Substitutions in a minibinder against a Phascolarctobacterium nuclease domain protein

The binder covered a largely hydrophobic surface of helices and strands, bordered by polar residues, on a PD-(D/E)XK nuclease domain-containing protein from Phascolarctobacterium. All structures and binding effects were computed and would need experimental confirmation.

Target sequence: MMQTISYYDGLRESYYHGLMLGLITIFEYTHFIRSNRESGTGRYDIQLIPKNAGMPGIIIEIKAGEAKDDDGALSKLAQVAFDQIEEKKYDTELRSLGVSVIRKYGIAFANKRVELKTN

Starting binder, 64 residues: MKIKKAFREGLKRAREYIRKTPRKRGSEEKAALRVVLIILKDIVKEKGGDSEKIKELDELLEGV

A model of the two together, with the target as the first chain:
Amino acid sequence: MMQTISYYDGLRESYYHGLMLGLITIFEYTHFIRSNRESGTGRYDIQLIPKNAGMPGIIIEIKAGEAKDDDGALSKLAQVAFDQIEEKKYDTELRSLGVSVIRKYGIAFANKRVELKTN
Amino acid sequence: MKIKKAFREGLKRAREYIRKTPRKRGSEEKAALRVVLIILKDIVKEKGGDSEKIKELDELLEGV
Repeated sequence: MMQTISYYDGLRESYYHGLMLGLITIFEYTHFIRSNRESGTGRYDIQLIPKNAGMPGIIIEIKAGEAKDDDGALSKLAQVAFDQIEEKKYDTELRSLGVSVIRKYGIAFANKRVELKTN
Repeated sequence: MKIKKAFREGLKRAREYIRKTPRKRGSEEKAALRVVLIILKDIVKEKGGDSEKIKELDELLEGV
């Protein structure tokens, strides 16, 4: 098995994705929960599809930083995650379902720290 | 309505996660829970910004 820093980042991202997915069940009464996990491409999104009109759609993309990253580096990684949501148009399905308000969250975790960027 | 019941169930689950999380392991879970609570707070703001719900969420956020 070839191992790189990028490969280990993917394993940590999968960990945080799973952790978030377990906690996002707080929203299950108001939203359907969908997730995508493509470690080879770095896609770790969670989408919340509202069950009722008037509730926003939610898109979350997760990145994992390193323990040595300072807060500025982690904040930049959160911005990378947010930009990925925009660039890859993760909101296509929500818009096709008629969801008018979509909140987007780029999230970067490192150990016990987190930074987020949102629209 | 279903939305008010869903908010109360979500808050109940969040309080249980905070209470059950060991300090060491819970630091990573608390970081993830902080994100989830921020998102829930944003949703409450989108739905008219109920000040009691915002206050409850801010209190929970201080615990994570």

The binder's first helix lay against target G22 to Y29, and its second ran from target Y15 across M20 and F27 to R103. Each step made substitutions in the parent sequence, the best binder up to that point.

The first step changed I to V at position 3, E to T at 28 and E to Q at 29, and predicted binding improved. Binder T28 added packing against target Y16 and L19 and a hydrogen bond to the N111 backbone, while V3 and Q29 made little contact. Position 28 was a plausible but unisolated source of the gain. The variant became the parent sequence.

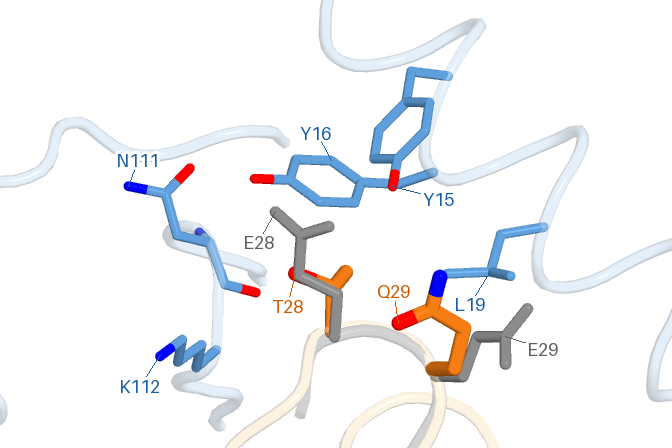
E to T at position 28 and E to Q at 29 near target Y16, L19 and N111, with old side chains gray, new ones orange and target residues blue. Only one of the repeated predictions is pictured each time, with dashes for its possible hydrogen bonds; the text follows the consensus of the predictions, so the two can differ.

With G to Q at position 26, R to L at 34 and E to N at 46, modelled binding was greatly reduced. The binder's loop lost the backbone hydrogen bond from G26 to target K112, position 46 left target P56, and position 34 lost its marginal contacts. Glycine may have permitted a loop shape that glutamine disfavored.

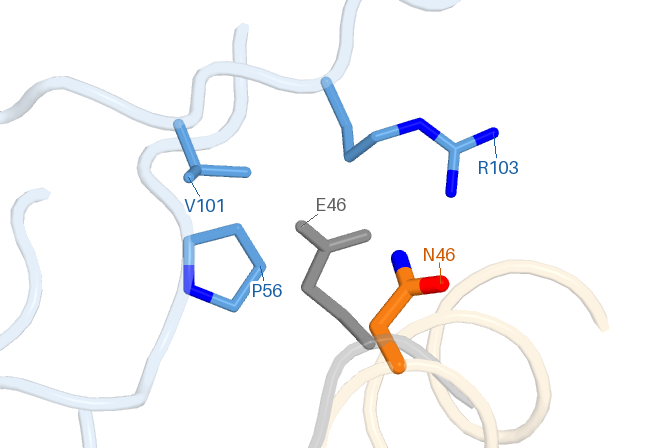
E to N at position 46 near target P56, V101 and R103.

Next, D to W at position 42 and E to D at 46 were examined, and predicted binding was essentially unaffected. Binder W42 traded a salt bridge to target R103 and a hydrogen bond to Y105 for packing against P56, I58 and V101, which may have compensated. The shorter binder D46 only grazed the target.

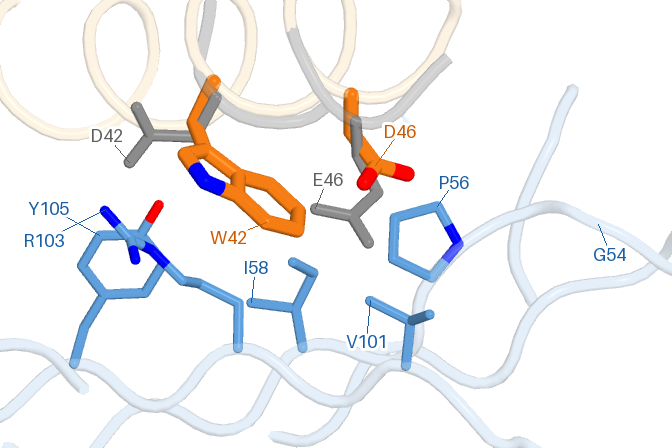
D to W at position 42 and E to D at 46 near target P56, I58, R103 and Y105.

For A to I at position 14, Y to F at 17 and I to L at 39, computed affinity showed no clear departure from the parent sequence. Binder I14 packed more fully against target I26, while F17 lacked the hydroxyl that had bonded to target T25. Binder L39 lost target I58 but kept F27, I60 and Y105.

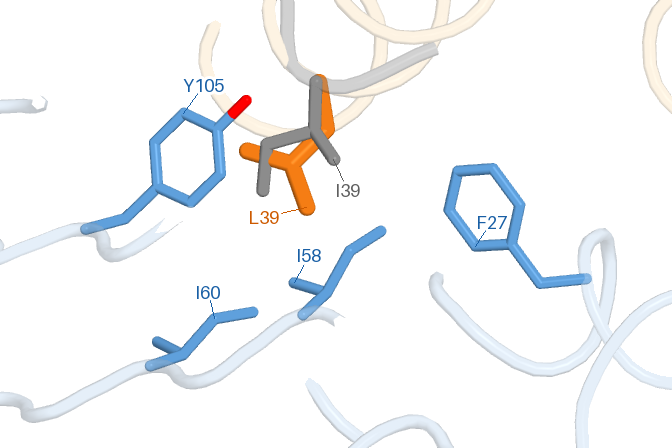
I to L at position 39 among target F27, I58, I60 and Y105.

The variant with M to E at position 1, A to V at 6 and Y to A at 17 was predicted to bind about as well as the parent sequence. Binder V6 exchanged target Y29 for I26, F27 and T30, possibly offsetting the loss of all steady contact at position 17. Position 1 stayed free.

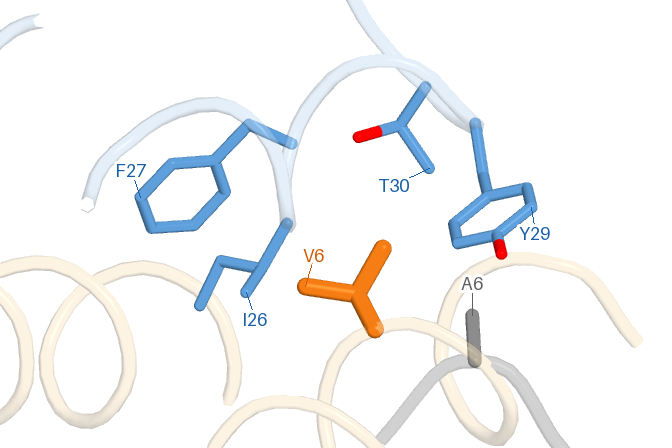
A to V at position 6 near target I26, F27, Y29 and T30, with the old binder laid onto the new pose.

Under E to L at position 9 alone, predicted binding improved. Both side chains packed against target Y29, but leucine probably suited the aromatic ring better than a charged carboxylate did. Binder R13 also gained packing against target T25 and Y29, and binder V3 reached target N52. This variant became the parent sequence.

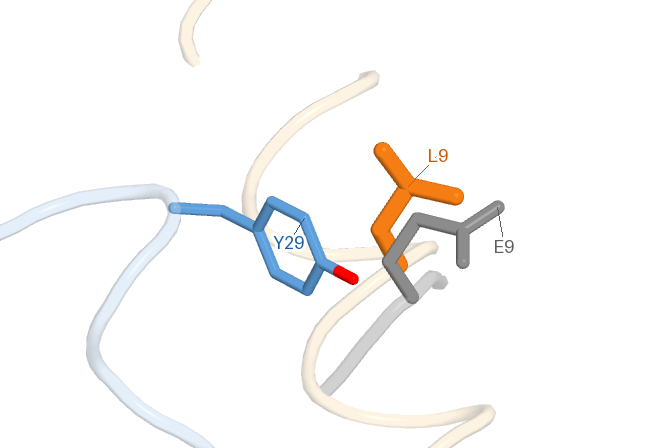
E to L at position 9 beside target Y29.

With Q to K at position 29 and L to E at 40, modelled binding was maintained. Binder K29 added target L23 to the existing L19 contact, and E40 still lay against target F27. Long charged side chains can pack through their methylene groups, which may explain the tolerance.

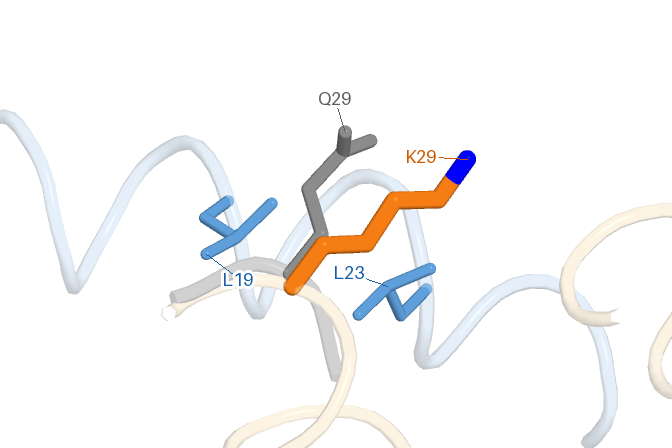
Q to K at position 29 near target L19 and L23.

The next step examined V to Y at position 36, which diminished predicted binding. Binder Y36 kept target I26 and F27 but exchanged M20 for L23, and binder R13 lost its hydrogen bond to the target T25 backbone. The ring was probably too large for this site and disturbed the neighboring helix.

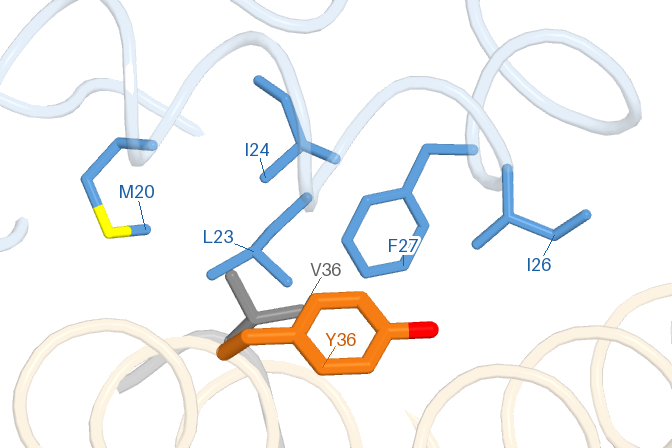
V to Y at position 36 among target M20, L23, I26 and F27.

For Q to W at position 29, L to F at 40 and E to F at 46, computed affinity stayed near that of the parent sequence. The new rings reached target L23, I26 and V101, respectively. However, the salt bridge from position 46 to target R103 and the hydrogen bond from binder T28 to target N111 were lost, perhaps cancelling any benefit.

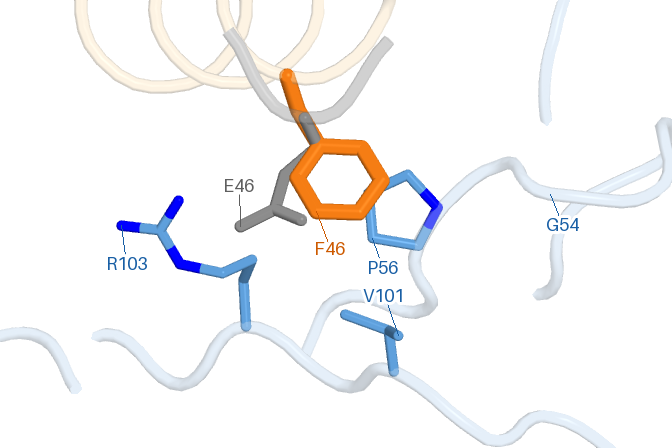
E to F at position 46 near target P56, V101 and R103.

The variant with A to M at position 6, V to F at 35 and V to R at 36 was predicted to bind more weakly. Binder M6 and F35 both touched more of the target, but R36 placed a charge among hydrophobic target L23, I26 and F27, despite bonding to the L23 backbone. Binder L9 lost target Y29, and the bond from binder R13 to target T25 again disappeared, suggesting crowding.

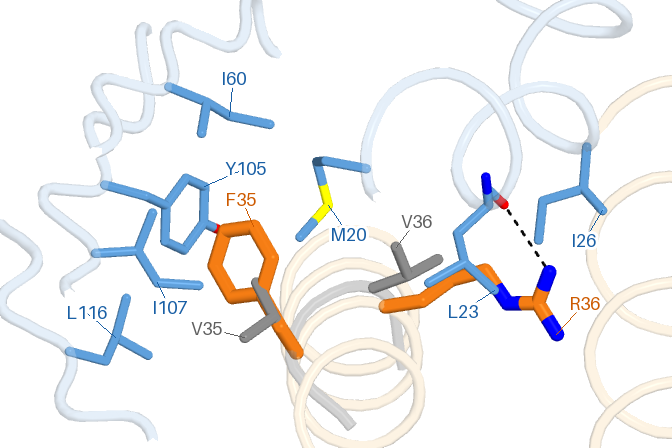
V to F at position 35 and V to R at 36 near target M20, L23, I26 and I107.

Under A to Y at position 14, V to R at 35 and I to R at 43, predicted binding was severely impaired. The complex could not be modelled reliably, so the new contacts were unknown. The original residues had met target I26, I107 and V114, and F27, P56 and I58, respectively. These nonpolar sites probably accommodated bulk or charge poorly.

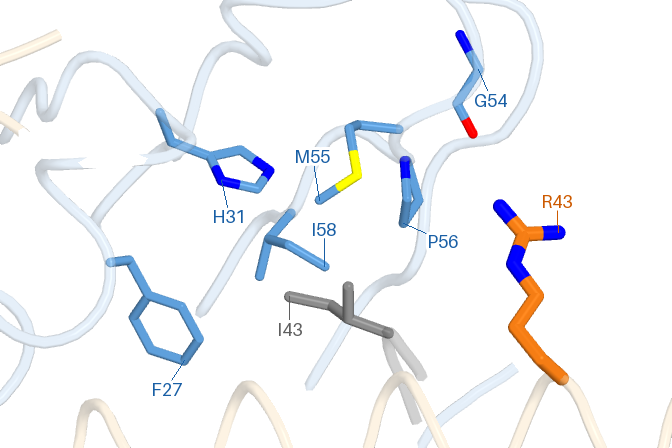
I to R at position 43 near target F27, P56 and I58, with the variant laid onto the earlier design's pose.

With D to N at position 42 alone, modelled binding was maintained. The neutral amide kept the hydrogen bond to target Y105 but lost the salt bridge to R103, suggesting that this charge pair contributed little.

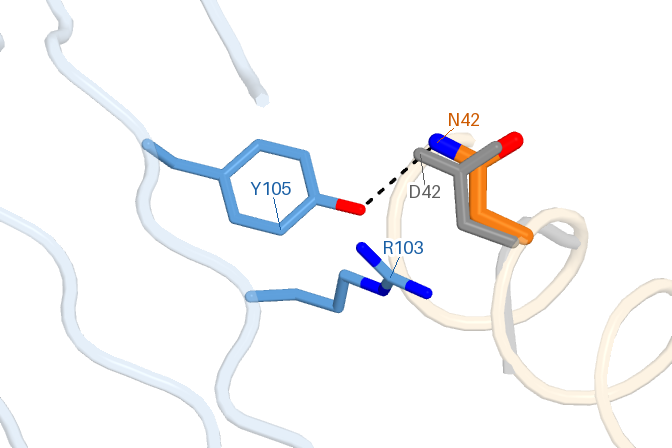
D to N at position 42 beside target R103 and Y105.

Q to N at position 29, L to E at 33 and D to E at 42 were then examined, and they sharply diminished predicted binding. Binder E42 kept both polar interactions and N29 gained a hydrogen bond to the target N111 backbone, but the binder shifted, and its A6 and L9 left target Y29. The carboxylate of binder E33, replacing leucine against hydrophobic target L23, was one possible cause.

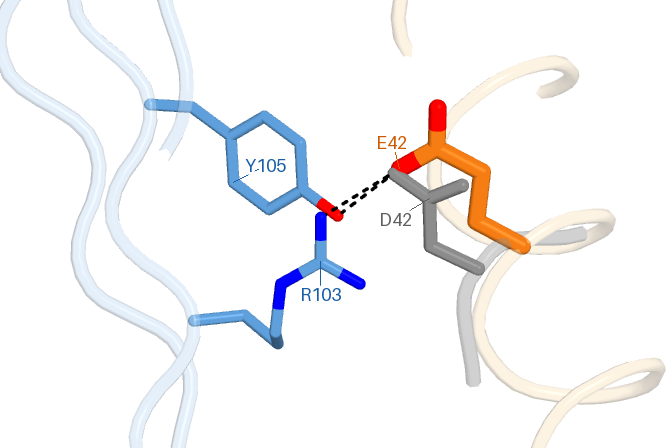
D to E at position 42 beside target R103 and Y105.

For L to V at position 9, A to D at 31 and A to V at 32, computed affinity declined steeply. Binder V9 still touched target Y29, D31 bonded to the target R113 backbone, and V32 added target M20 and L23. Yet binder V3, A6 and R13 lost contacts. Enlarging both alanines, with a charge against target F109 and V114, may have disturbed a close fit.

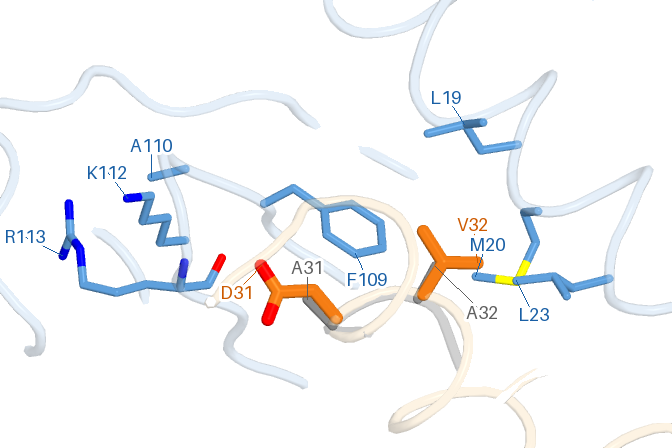
A to V at position 32 and A to D at 31 near target L19, M20, F109 and R113.

The variant with A to Y at position 6, T to E at 28 and L to I at 33 was predicted to bind more weakly. Binder Y6 moved from target Y29 to T30, while I33 kept target L23. Restoring glutamate at 28 removed the target L19 contact and N111 hydrogen bond, consistent with a preference for a compact, uncharged residue there.

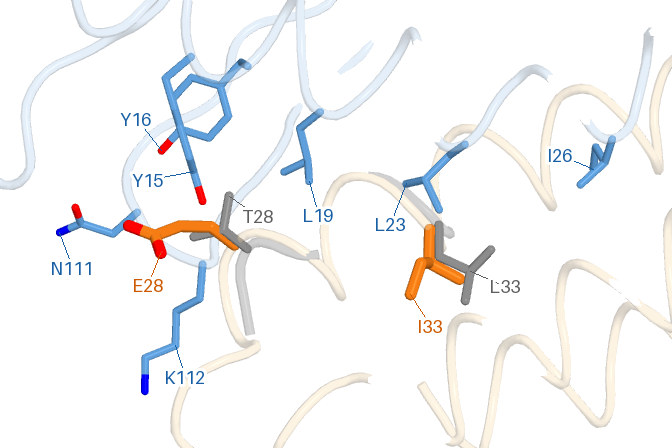
T to E at position 28 and L to I at 33 near target Y16, L19, L23 and N111.

Under T to V at position 28 and V to A at 35, predicted binding improved. Binder V28 kept target Y15 and Y16 but lost L19 and N111, so the hydrogen bond appeared dispensable. Binder A35 gave up target V114 and gained M20 and L116, while binder V3, F7 and K47 made new contacts. The smaller residue may have let the helix settle closer, although neither substitution was tested alone. Both were retained.

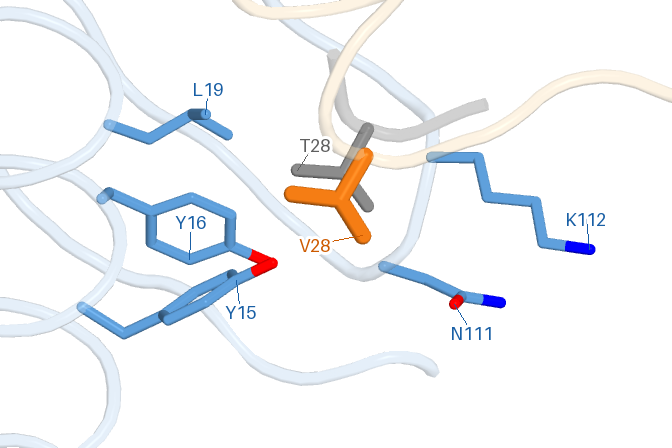
T to V at position 28 near target Y15, Y16, L19 and N111.

This variant was the best overall, with a confidently modelled interface and far better predicted binding than the starting binder. It carried V3, L9, V28, Q29 and A35.

Final binder: MKVKKAFRLGLKRAREYIRKTPRKRGSVQKAALRAVLIILKDIVKEKGGDSEKIKELDELLEGV

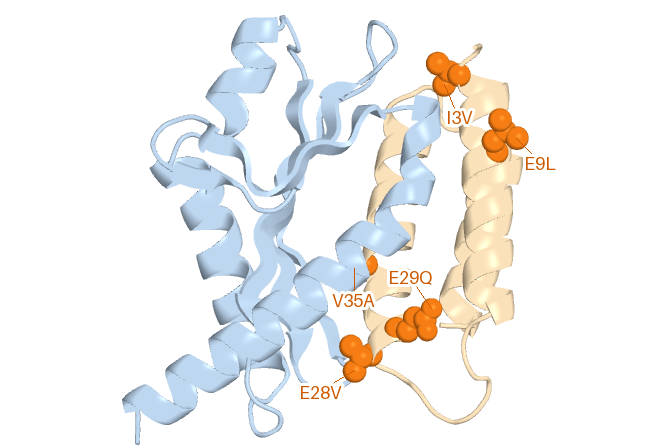
The final complex, with the target pale blue, the binder pale orange and side chains that differ from the start as orange spheres.

Overall, the predictions favored a close, nonpolar fit along the binder's second helix: valine at 28 against target Y15 and Y16, alanines at 31, 32 and 35 over target F109, M20 and I107, and valine at 36 against target I26 and F27. Aliphatic residues at 33, 39 and 43 covered target L23, I60 and I58. Elsewhere, the favored binder had leucine at 9 on target Y29, arginine at 13 bonding to target T25 and E28, and glycine at 26 beside target K112.

Binder positions 17, 29, 40, 42 and 46 accepted varied side chains in at least some combinations. The predictions disfavored bulk at 36 and, with less certainty because substitutions were combined, charge at 28, 31, 33, 35, 36 and 43 or replacement of the loop glycine. Extra contacts alone did not ensure better predicted binding, particularly when the first helix lost contacts with target T25 and Y29.